Editing an antibody Fv against a phosphomannomutase

The surface this antibody covers belongs to a phosphomannomutase from Lacipirellula parvula, and the sequence shown may be a single domain of the protein. The site combined a helical stretch near the end of the chain with neighbouring strands, and it mixed nonpolar side chains with charges of both signs.

Target sequence: MNAAVATYSVPRTFAELPYTHSWLQICQHAERLGRAEITEFDTNLEGTWLRFECDGYQFSVGECGSRVQLTVNDSDCRAELLVEVTEHFAALLAPHMRHC

Starting Fv: VH: QVQLQESGAEVMKPGASVKISCKATGYTLTDDDMEWVKQRPGHGLEWIGEIDPGDGDTYYNEKFKGKATFTADTSSNTAYMQLSSLTSEDSAVYYCARRESLTLYWGQGTTLTVSS VL: DIELTQSPATLSVTPGDSVSLSCRASQSVGINLHWYQQKSHESPRLLIKYTSILLSGIPSRFSGSGSGTDFTLSINSVETEDFGMYFCQQYNFENNTFGGGTKLEIK

Co-folded model of the target and the binder:
């Protein structure tokens, strides 16, 4: 990984999920990720997104067409945390996944 | 120990139907979706579709609509796939696979041979 | 639908060699790319989930890397028990997709 050399501390998209629930439900569900702290929720002409911090990383849940993208700042986030976040939101948003 | 036990090998005539069973042990069938996959030499692994055993909802690869029908019996913890109007193109190994989150845990496979 | 393309179709190697197997997705799958081993007359066995997480009991000579559309399974110092087929798989909350496989064979 050459994050510093990449010059683009751009969000790293690590998953896409179905957009099947309201943003209120998505925000409430983010709060149930026990180590997460919501840092921003915003809506403008370009879309809606939710940002939260977890284990020292900044995550974003953002509108992208008919789907929702999960992104993280691109510093050294471990794969296990990305999986945990993916599975957490999939439990709400993915109608073909194991139902919670 | 989670296990998927499929029914034994089948030899069938063209035009017949066959029903392959997939008995789950070590977990409750309704906890996860069940996937069905066809494997032939030269064709790799082909996803047939899936069933949610909890509500009976099924989703089929368009290629297999009308060929495959999925059911589940929660009282016996067993999923089923029926293949109809068999042809030689249906000769393959068929797998059931538990989808836990995004990954698959496979049964041992059922070899189906369709010959005249 | 997402297509997964594996290359090469066949790798012929001597035990002790290190190898890399490629899986390319037609569109981004994020980290949601998984690797299976299938030995002759057996069902597939999950080796690596979510690009890089080794399952318990899988030897540390196996590793995975990549993201988005380009993924690699690496085997450092191949052992005789490693020969067989390797498949990549993705599930995008609608469809399962499999790569065509890479056969790892002796010599």
């Amino acid at each position: 990984m050459n994050a510093a050399v990449a010059t683009y501390s751009v969000p790293r998209t690590f998953a896409e999920l179905p957009y099947t629930h309201s943003w209120l439900q998505i925000c409430q569900h983010a709060e149930r990720l026990g180590r997460a702290e919501i840092t921003e929720f915003d809506t403008n002409l370009e879309g809606t997104w939710l940002r939260f911090e977890c284990d020292g990383y900044q995550f974003s849940v953002g509108e992208c067409g008919s789907r929702v993208q999960l992104t993280v700042n691109d510093s050294d986030c471990r794969a296990e945390l990305l999986v945990e976040v993916t599975e957490h939101f999939a439990a709400l948003l993915a109608p073909h996944m194991r139902h919670c | 120990q989670v296990q998927l036990q499929e029914s034994g090998a089948e030899v069938m005539k063209p035009g017949a139907s066959v029903k392959i069973s997939c008995k789950a042990t070590g977990y409750t069938l309704t906890d996860d979706d069940m996937e069905w996959v066809k494997q032939r030499p030269g064709h790799g692994l082909e996803w047939i579709g899936e069933i949610d055993p909890g509500d009976g909802d099924t989703y089929y690869n368009e290629k297999f609509k009308g060929k495959a029908t999925f059911t589940a019996d929660t009282s016996s913890n067993t999923a089923y796939m029926q293949l109809s109007s068999l042809t030689s193109e249906d000769s393959a190994v068929y797998y059931c696979a538990r989808r836990e989150s995004l990954t698959l845990y496979w049964g041992q496979g059922t070899t189906l041979t369709v010959s005249s | 639908d997402i297509e997964l393309t594996q290359s090469p179709a066949t790798l012929s190697v001597t035990p002790g060699d290190s190898v890399s197997l490629s899986c390319r997705a037609s569109q981004s799958v994020g980290i949601n790319l998984h690797w299976y081993q299938q030995k002759s007359h057996e069902s597939p066995r999950l080796l690596i989930k979510y690009t890089s997480i080794l399952l318990s009991g899988i030897p540390s000579r196996f590793s995975g890397s990549g993201s988005g559309t380009d993924f690699t399974l690496s085997i450092n110092s191949v052992e005789t028990e490693d020969f067989g087929m390797y498949f990549c798989q993705q599930y995008n909350f609608e469809n399962n997709t499999f790569g065509g496989g890479t056969k790892l064979e002796i010599k």

Every structure and outcome below was computed, with effects judged by comparing predicted interfaces, and nothing was measured. Each variant was built on, and compared with, the best design up to that point, called the template. Binder residues are marked VH or VL and numbered sequentially along each chain, without an antibody numbering scheme.

1. VL Y50V replaced a CDR-L2 tyrosine that lay against target V83 and hydrogen-bonded to target E87. When this edit was modeled, the complex with the target was greatly destabilized, and the template was kept. The variant could not be placed on the target with confidence. Valine has neither the ring's reach nor its hydroxyl, so it probably could not fill the space beside the helix.

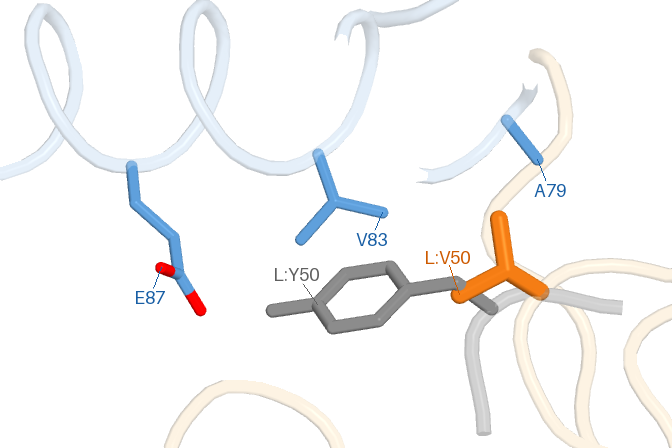
VL Y50V near target A79, V83 and E87, with the old side chain in gray, the new one in orange and target residues in blue. These views use one predicted model apiece and draw its polar contacts as dashes; some don't hold up in repeat predictions, and the text doesn't count them.

2. VL I31V shortened a CDR-L1 isoleucine that rested on target F14 and L82 and made a backbone-to-backbone hydrogen bond with F14. Predicted binding went down sharply, and the edit was dropped. Again no reliable pose emerged. A snug nonpolar fit may have been disturbed, although the contacts do not explain so large an effect from removing one carbon.

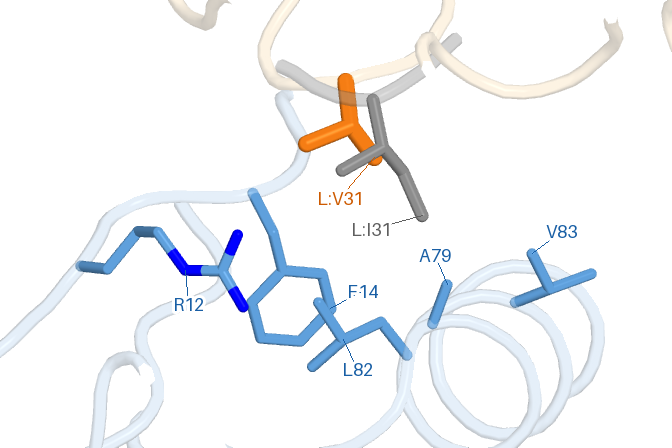
VL I31V beside target F14, L82 and V83.

3. VH D52R changed a CDR-H2 aspartate that only grazed target H99. With this edit, the binder was predicted to grip the target better, and the variant became the template. The arginine lay against target P95 and hydrogen-bonded to its backbone, while VL I31 gained contact with target V83. Engaging P95 probably helped, and apparently outweighed the positive charge placed near target R98.

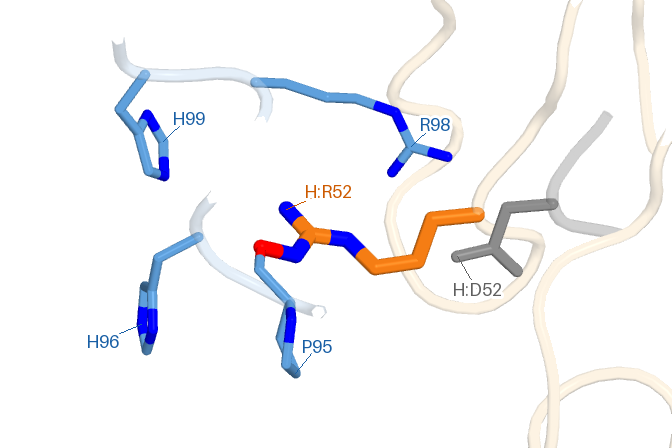
VH D52R among target P95, H96, R98 and H99.

4. VL Y50V was tried on the new template, where the tyrosine leaned on target V83 and E87 and still hydrogen-bonded to E87. What the edit did, basically, was reduce predicted binding by a wide margin, so it was discarded. As before, the pose was uncertain. The added VH contact evidently could not make up for losing this ring.

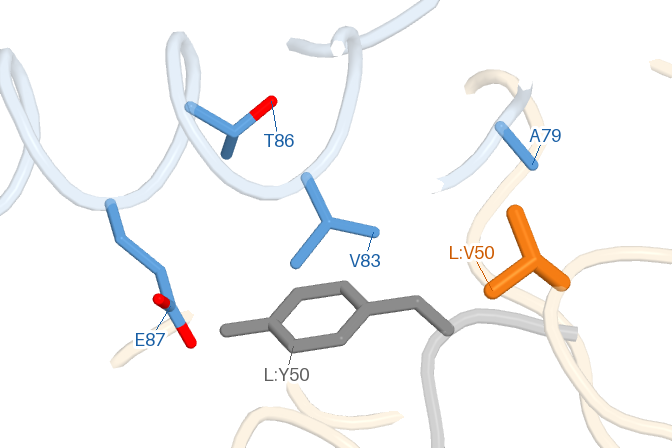
VL Y50V facing target V83, T86 and E87.

5. VH D57L/L102E altered two peripheral residues: D57 in CDR-H2 brushed target R98, and L102 in CDR-H3 brushed target T86. When the pair was modeled, the complex was strongly destabilized, and the template stayed. VH L57 scarcely reached target H96, and VH E102 sat close to the like-charged target E87. The pose shifted, and target R98 lost its salt bridge with VH D33 and its contact with VH E50. Repulsion between the glutamates is a plausible cause, but the two edits were not separated.

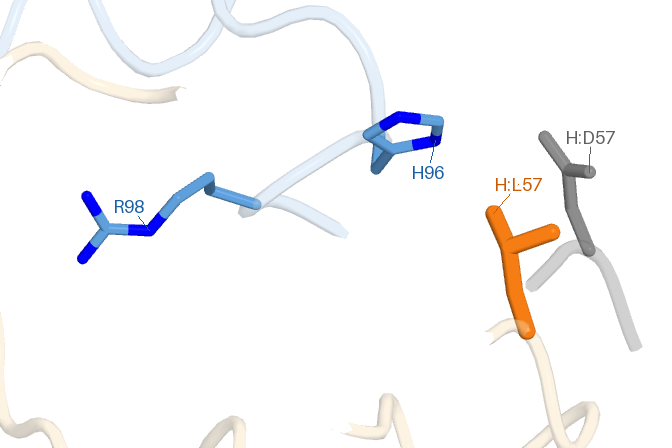
VH D57L near target H96 and R98.

6. VL I53V trimmed a CDR-L2 isoleucine that sat against target A79 and E80. Predicted binding stayed about where it was, and the template was unchanged. The valine kept only a faint contact with target V83. The same substitution had been costly at VL 31, so the packing of I53 seemed much less critical.

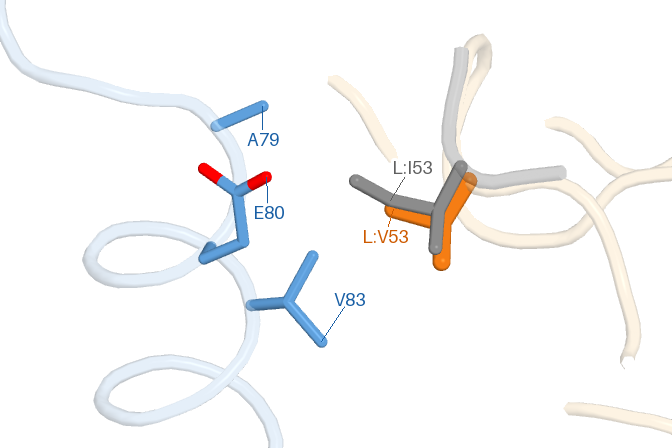
VL I53V beside target A79, E80 and V83.

7. VH D57R/VL I53H changed the aspartate that skimmed target R98 and the isoleucine on target A79 and E80. With these edits, the binder was expected to grip the target far worse, and neither was kept. VH R57 found no lasting partner, VL H53 hardly met target E80, and VH E50 lost contact with target R98. A positive charge in place of a negative one near R98 may have hurt, as may the more polar histidine.

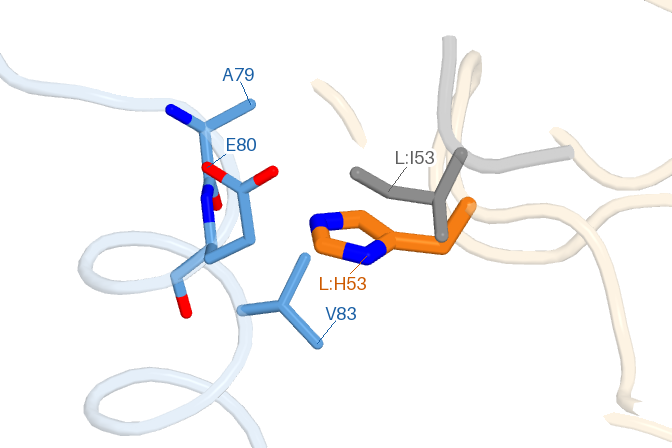
VL I53H with target A79, E80 and V83.

8. VL G30F put a ring on a CDR-L1 glycine that had only glancing contact with target T13, F14 and A15. The edit boosted predicted binding and entered the template. The phenylalanine spread along the target strand from T13 to E16, probably covering surface that glycine had left open. The gain came even though VL I31 lost its backbone bond to target F14 and its contacts with target L82 and V83.

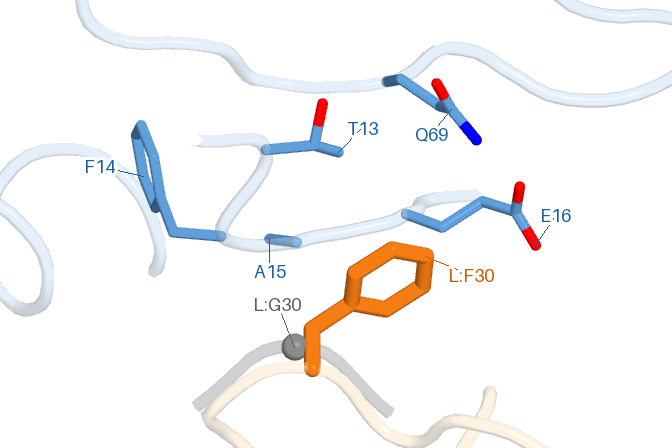
VL G30F alongside target T13, F14, A15 and E16.

9. VH Y59F/L102N edited a CDR-H2 tyrosine that rested on target R98 and the CDR-H3 leucine, which now grazed target A90. When the pair was modeled, the complex was destabilized, so the template was retained. VH F59 lay against target H99 instead, VH N102 made no consistent contact, and VL I53 picked up target V83. Both losing variants at VH 102 had made it polar, which hinted at a nonpolar preference, but each carried a second edit.

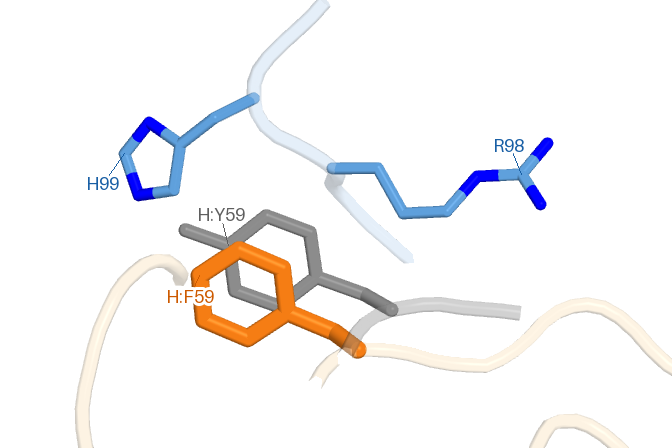
VH Y59F near target R98 and H99.

10. VH D55Y replaced a CDR-H2 aspartate that had no regular contact with the target. Predicted binding stayed put, and the edit was not adopted. The tyrosine did settle against target P95 and H96, and VL I31 recovered its backbone bond to target F14. On this template, the extra contacts brought no clear benefit.

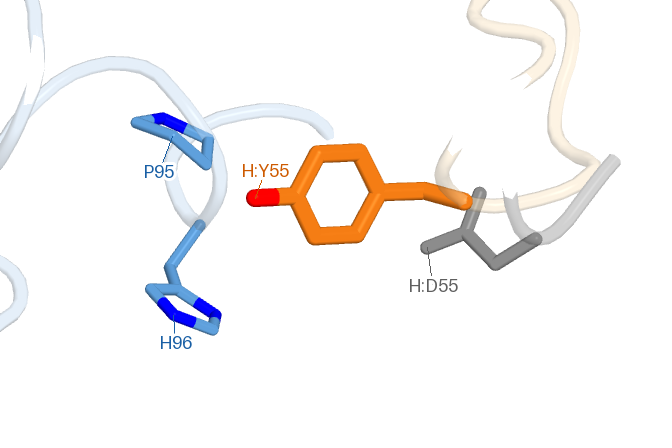
VH D55Y next to target P95 and H96.

11. VH D57W introduced a large ring where the aspartate by now had no persistent target contact. With it, the modeled binder gripped the target about the same, and the template stood. The tryptophan hydrogen-bonded to the backbone of target R98, and the bond between VL I31 and target F14 reappeared. Position 57 thus seemed to have room for bulk and no strict need for an acid.

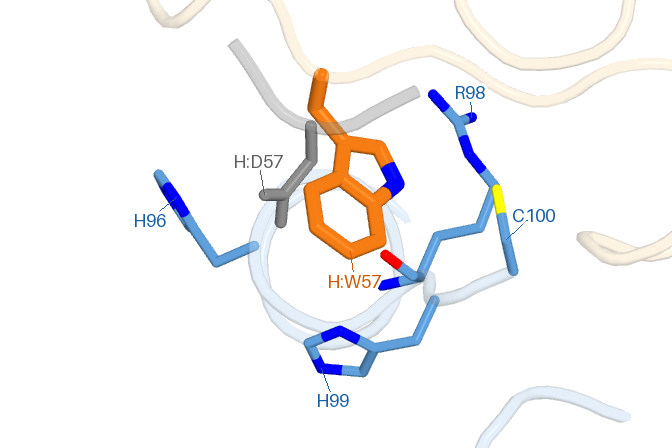
VH D57W near target H96, R98, H99 and C100.

12. VH R52T/VL N32M changed the arginine that lay on target P95 close to target R98, and a CDR-L1 asparagine that lightly touched target F14, A15 and T86. Together the edits raised predicted binding, and both were carried forward. VH T52 rested on target H96, VL M32 rested on target A15, and VL I31 regained its backbone bond. VH Y59 and S101 lost their packing against target R98 and E87, respectively. Relief of charge repulsion and better nonpolar cover of the strand were both plausible reasons, and neither edit could be credited alone.

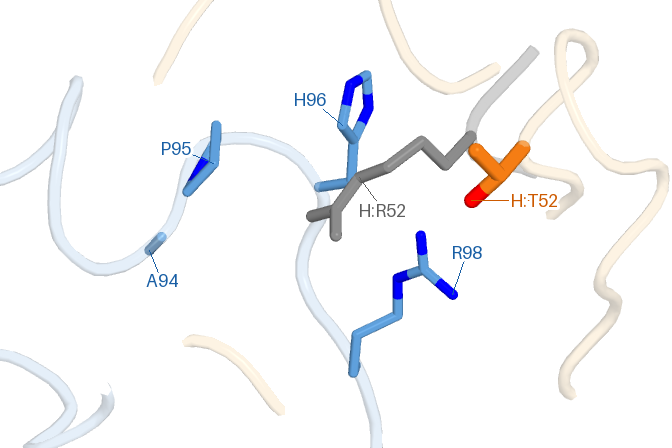
VH R52T among target A94, P95, H96 and R98.

13. VL E94D shortened a CDR-L3 glutamate that formed a salt bridge with target R67. When it was modeled, the complex was essentially unaffected, and the template kept its glutamate. Aspartate made the same bridge, suggesting that either acid could reach the long, flexible arginine.

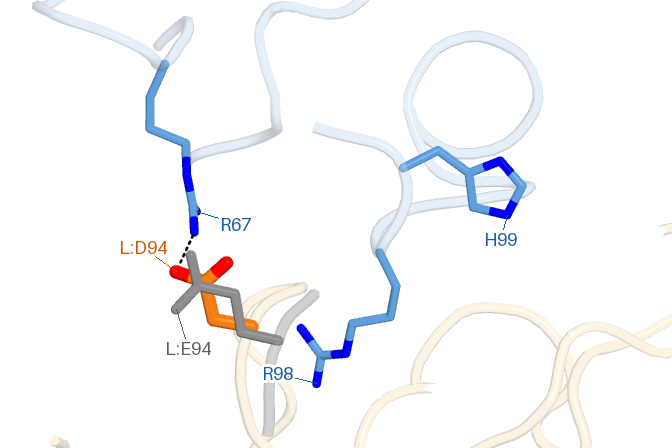
VL E94D with target R67, R98 and H99.

14. VH D55E/R99A edited an aspartate with no stable target contact and a CDR-H3 arginine that just reached target M97. Predicted binding hardly moved, and neither edit was retained. Neither new residue touched the target consistently. Most likely the original side chains contributed little, though opposing effects could have cancelled.

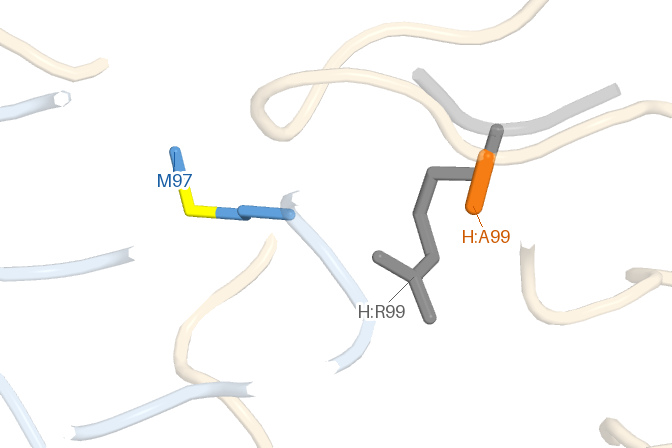
VH R99A near target M97.

15. VH D55Y was revisited on the template carrying VH T52 and VL M32, where the aspartate still lacked a target partner. With this edit, the binder was predicted to grip the target better, and it became the template. The pose shifted, and the tyrosine lay across target P95, H96 and H99. VH T52 gained contact with target P95 and a hydrogen bond to target R98, while VH D57 bonded to target H99. In exchange, VL Y50 lost its hydrogen bond to target E87, and VL F93 left target A94. Since this edit had been neutral in variant 10, the smaller neighbour at VH 52 may have let the loop settle more closely.

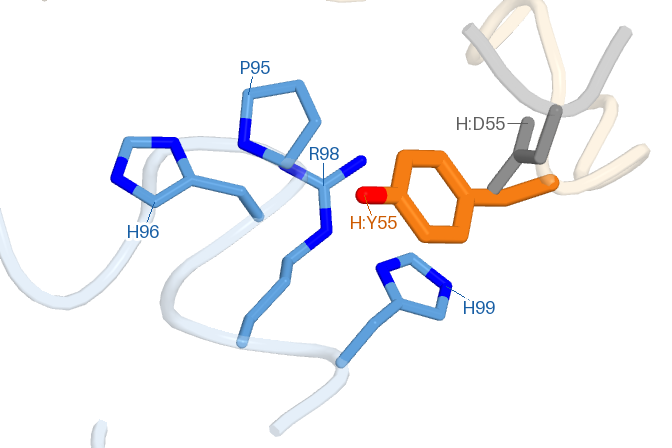
VH D55Y beside target P95, H96, R98 and H99.

16. VH T52D/VL I31T replaced the threonine engaging target P95 and R98, and the isoleucine that sat on target F14 and L82 with a backbone bond to F14. The pair reduced predicted binding and was set aside. The binder took a different pose, in which VH D52 had no firm contact. VL T31 had moved along the strand to target A15 and E16, hydrogen-bonding to the E16 backbone. A smaller, polar side chain may have been unable to hold CDR-L1 in its former place.

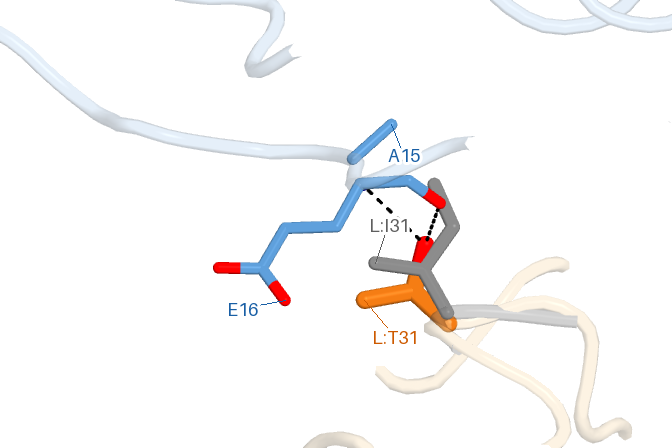
VL I31T near target A15 and E16, with the old binder laid onto the new pose.

17. VH D32N removed the charge from a CDR-H1 aspartate at the fringe of target P95. When it was modeled, the complex was about as stable as before, and the template remained. Asparagine made the same marginal contact, so charge here seemed unimportant.

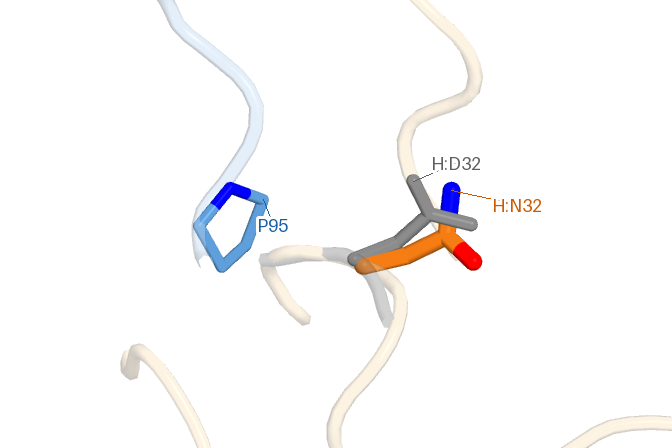
VH D32N near target P95.

18. VH T52D was tried alone, replacing the threonine that lay on target P95 and hydrogen-bonded to target R98. Predicted binding stayed level, and threonine was kept. The aspartate still met P95, formed a salt bridge with R98 and bonded to target H99. Those gains may have been offset, because VH Y55 left P95, VH D57 lost its bond to H99, and VL E94 lost its bridge to target R67. This result pointed to VL I31T, alone or in combination, as the source of the loss in variant 16.

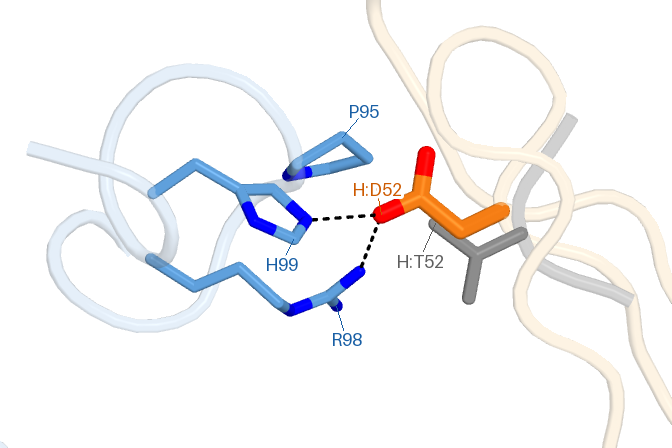
VH T52D among target P95, R98 and H99.

The best design was variant 15, which differed from the start by VH D52T/D55Y and VL G30F/N32M. Its interface was predicted with confidence, and its computed binding was far better than that of the starting Fv.

Final Fv: VH: QVQLQESGAEVMKPGASVKISCKATGYTLTDDDMEWVKQRPGHGLEWIGEITPGYGDTYYNEKFKGKATFTADTSSNTAYMQLSSLTSEDSAVYYCARRESLTLYWGQGTTLTVSS VL: DIELTQSPATLSVTPGDSVSLSCRASQSVFIMLHWYQQKSHESPRLLIKYTSILLSGIPSRFSGSGSGTDFTLSINSVETEDFGMYFCQQYNFENNTFGGGTKLEIK

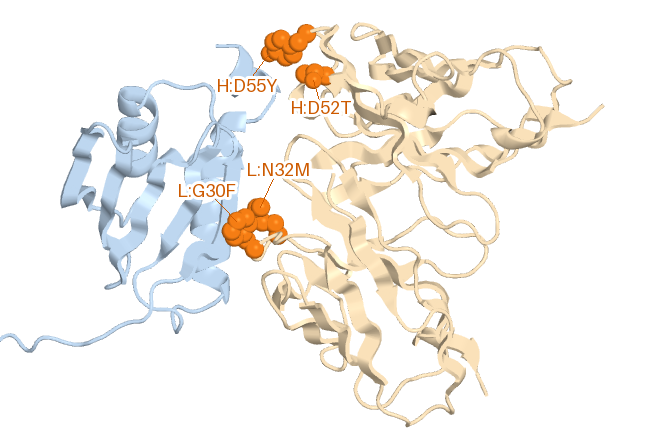
The whole final complex, with the target in pale blue, the binder in pale orange and side chains that differ from the start as orange spheres.

Along the target strand from T13 to E16, the predictions favored a broad nonpolar cover: an aromatic ring at VL 30, isoleucine at VL 31 reaching target F14 and L82, and perhaps methionine at VL 32, which was only tested in a pair. Over target V83, T86 and E87 they favored tyrosine at VL 50, probably more for its ring than for its hydrogen bond, which the best design lacked. VL F93 also covered target L17, P18 and L93, but was never varied.

Around target P95 to H99, the predictions favored tyrosine at VH 55 beside a small polar residue at VH 52, either threonine or aspartate. Salt bridges completed the modeled interface, joining VH D33 to target R98, VL K49 to target E87 and VL 94 to target R67. Only the last was probed, and either acid served there.

The edits to avoid, by these predictions, were those that shrank VL Y50 or I31. Paired edits also cautioned, less firmly, against a polar residue at VH 102, especially an acid near target E87, and against arginine at VH 57 or histidine at VL 53.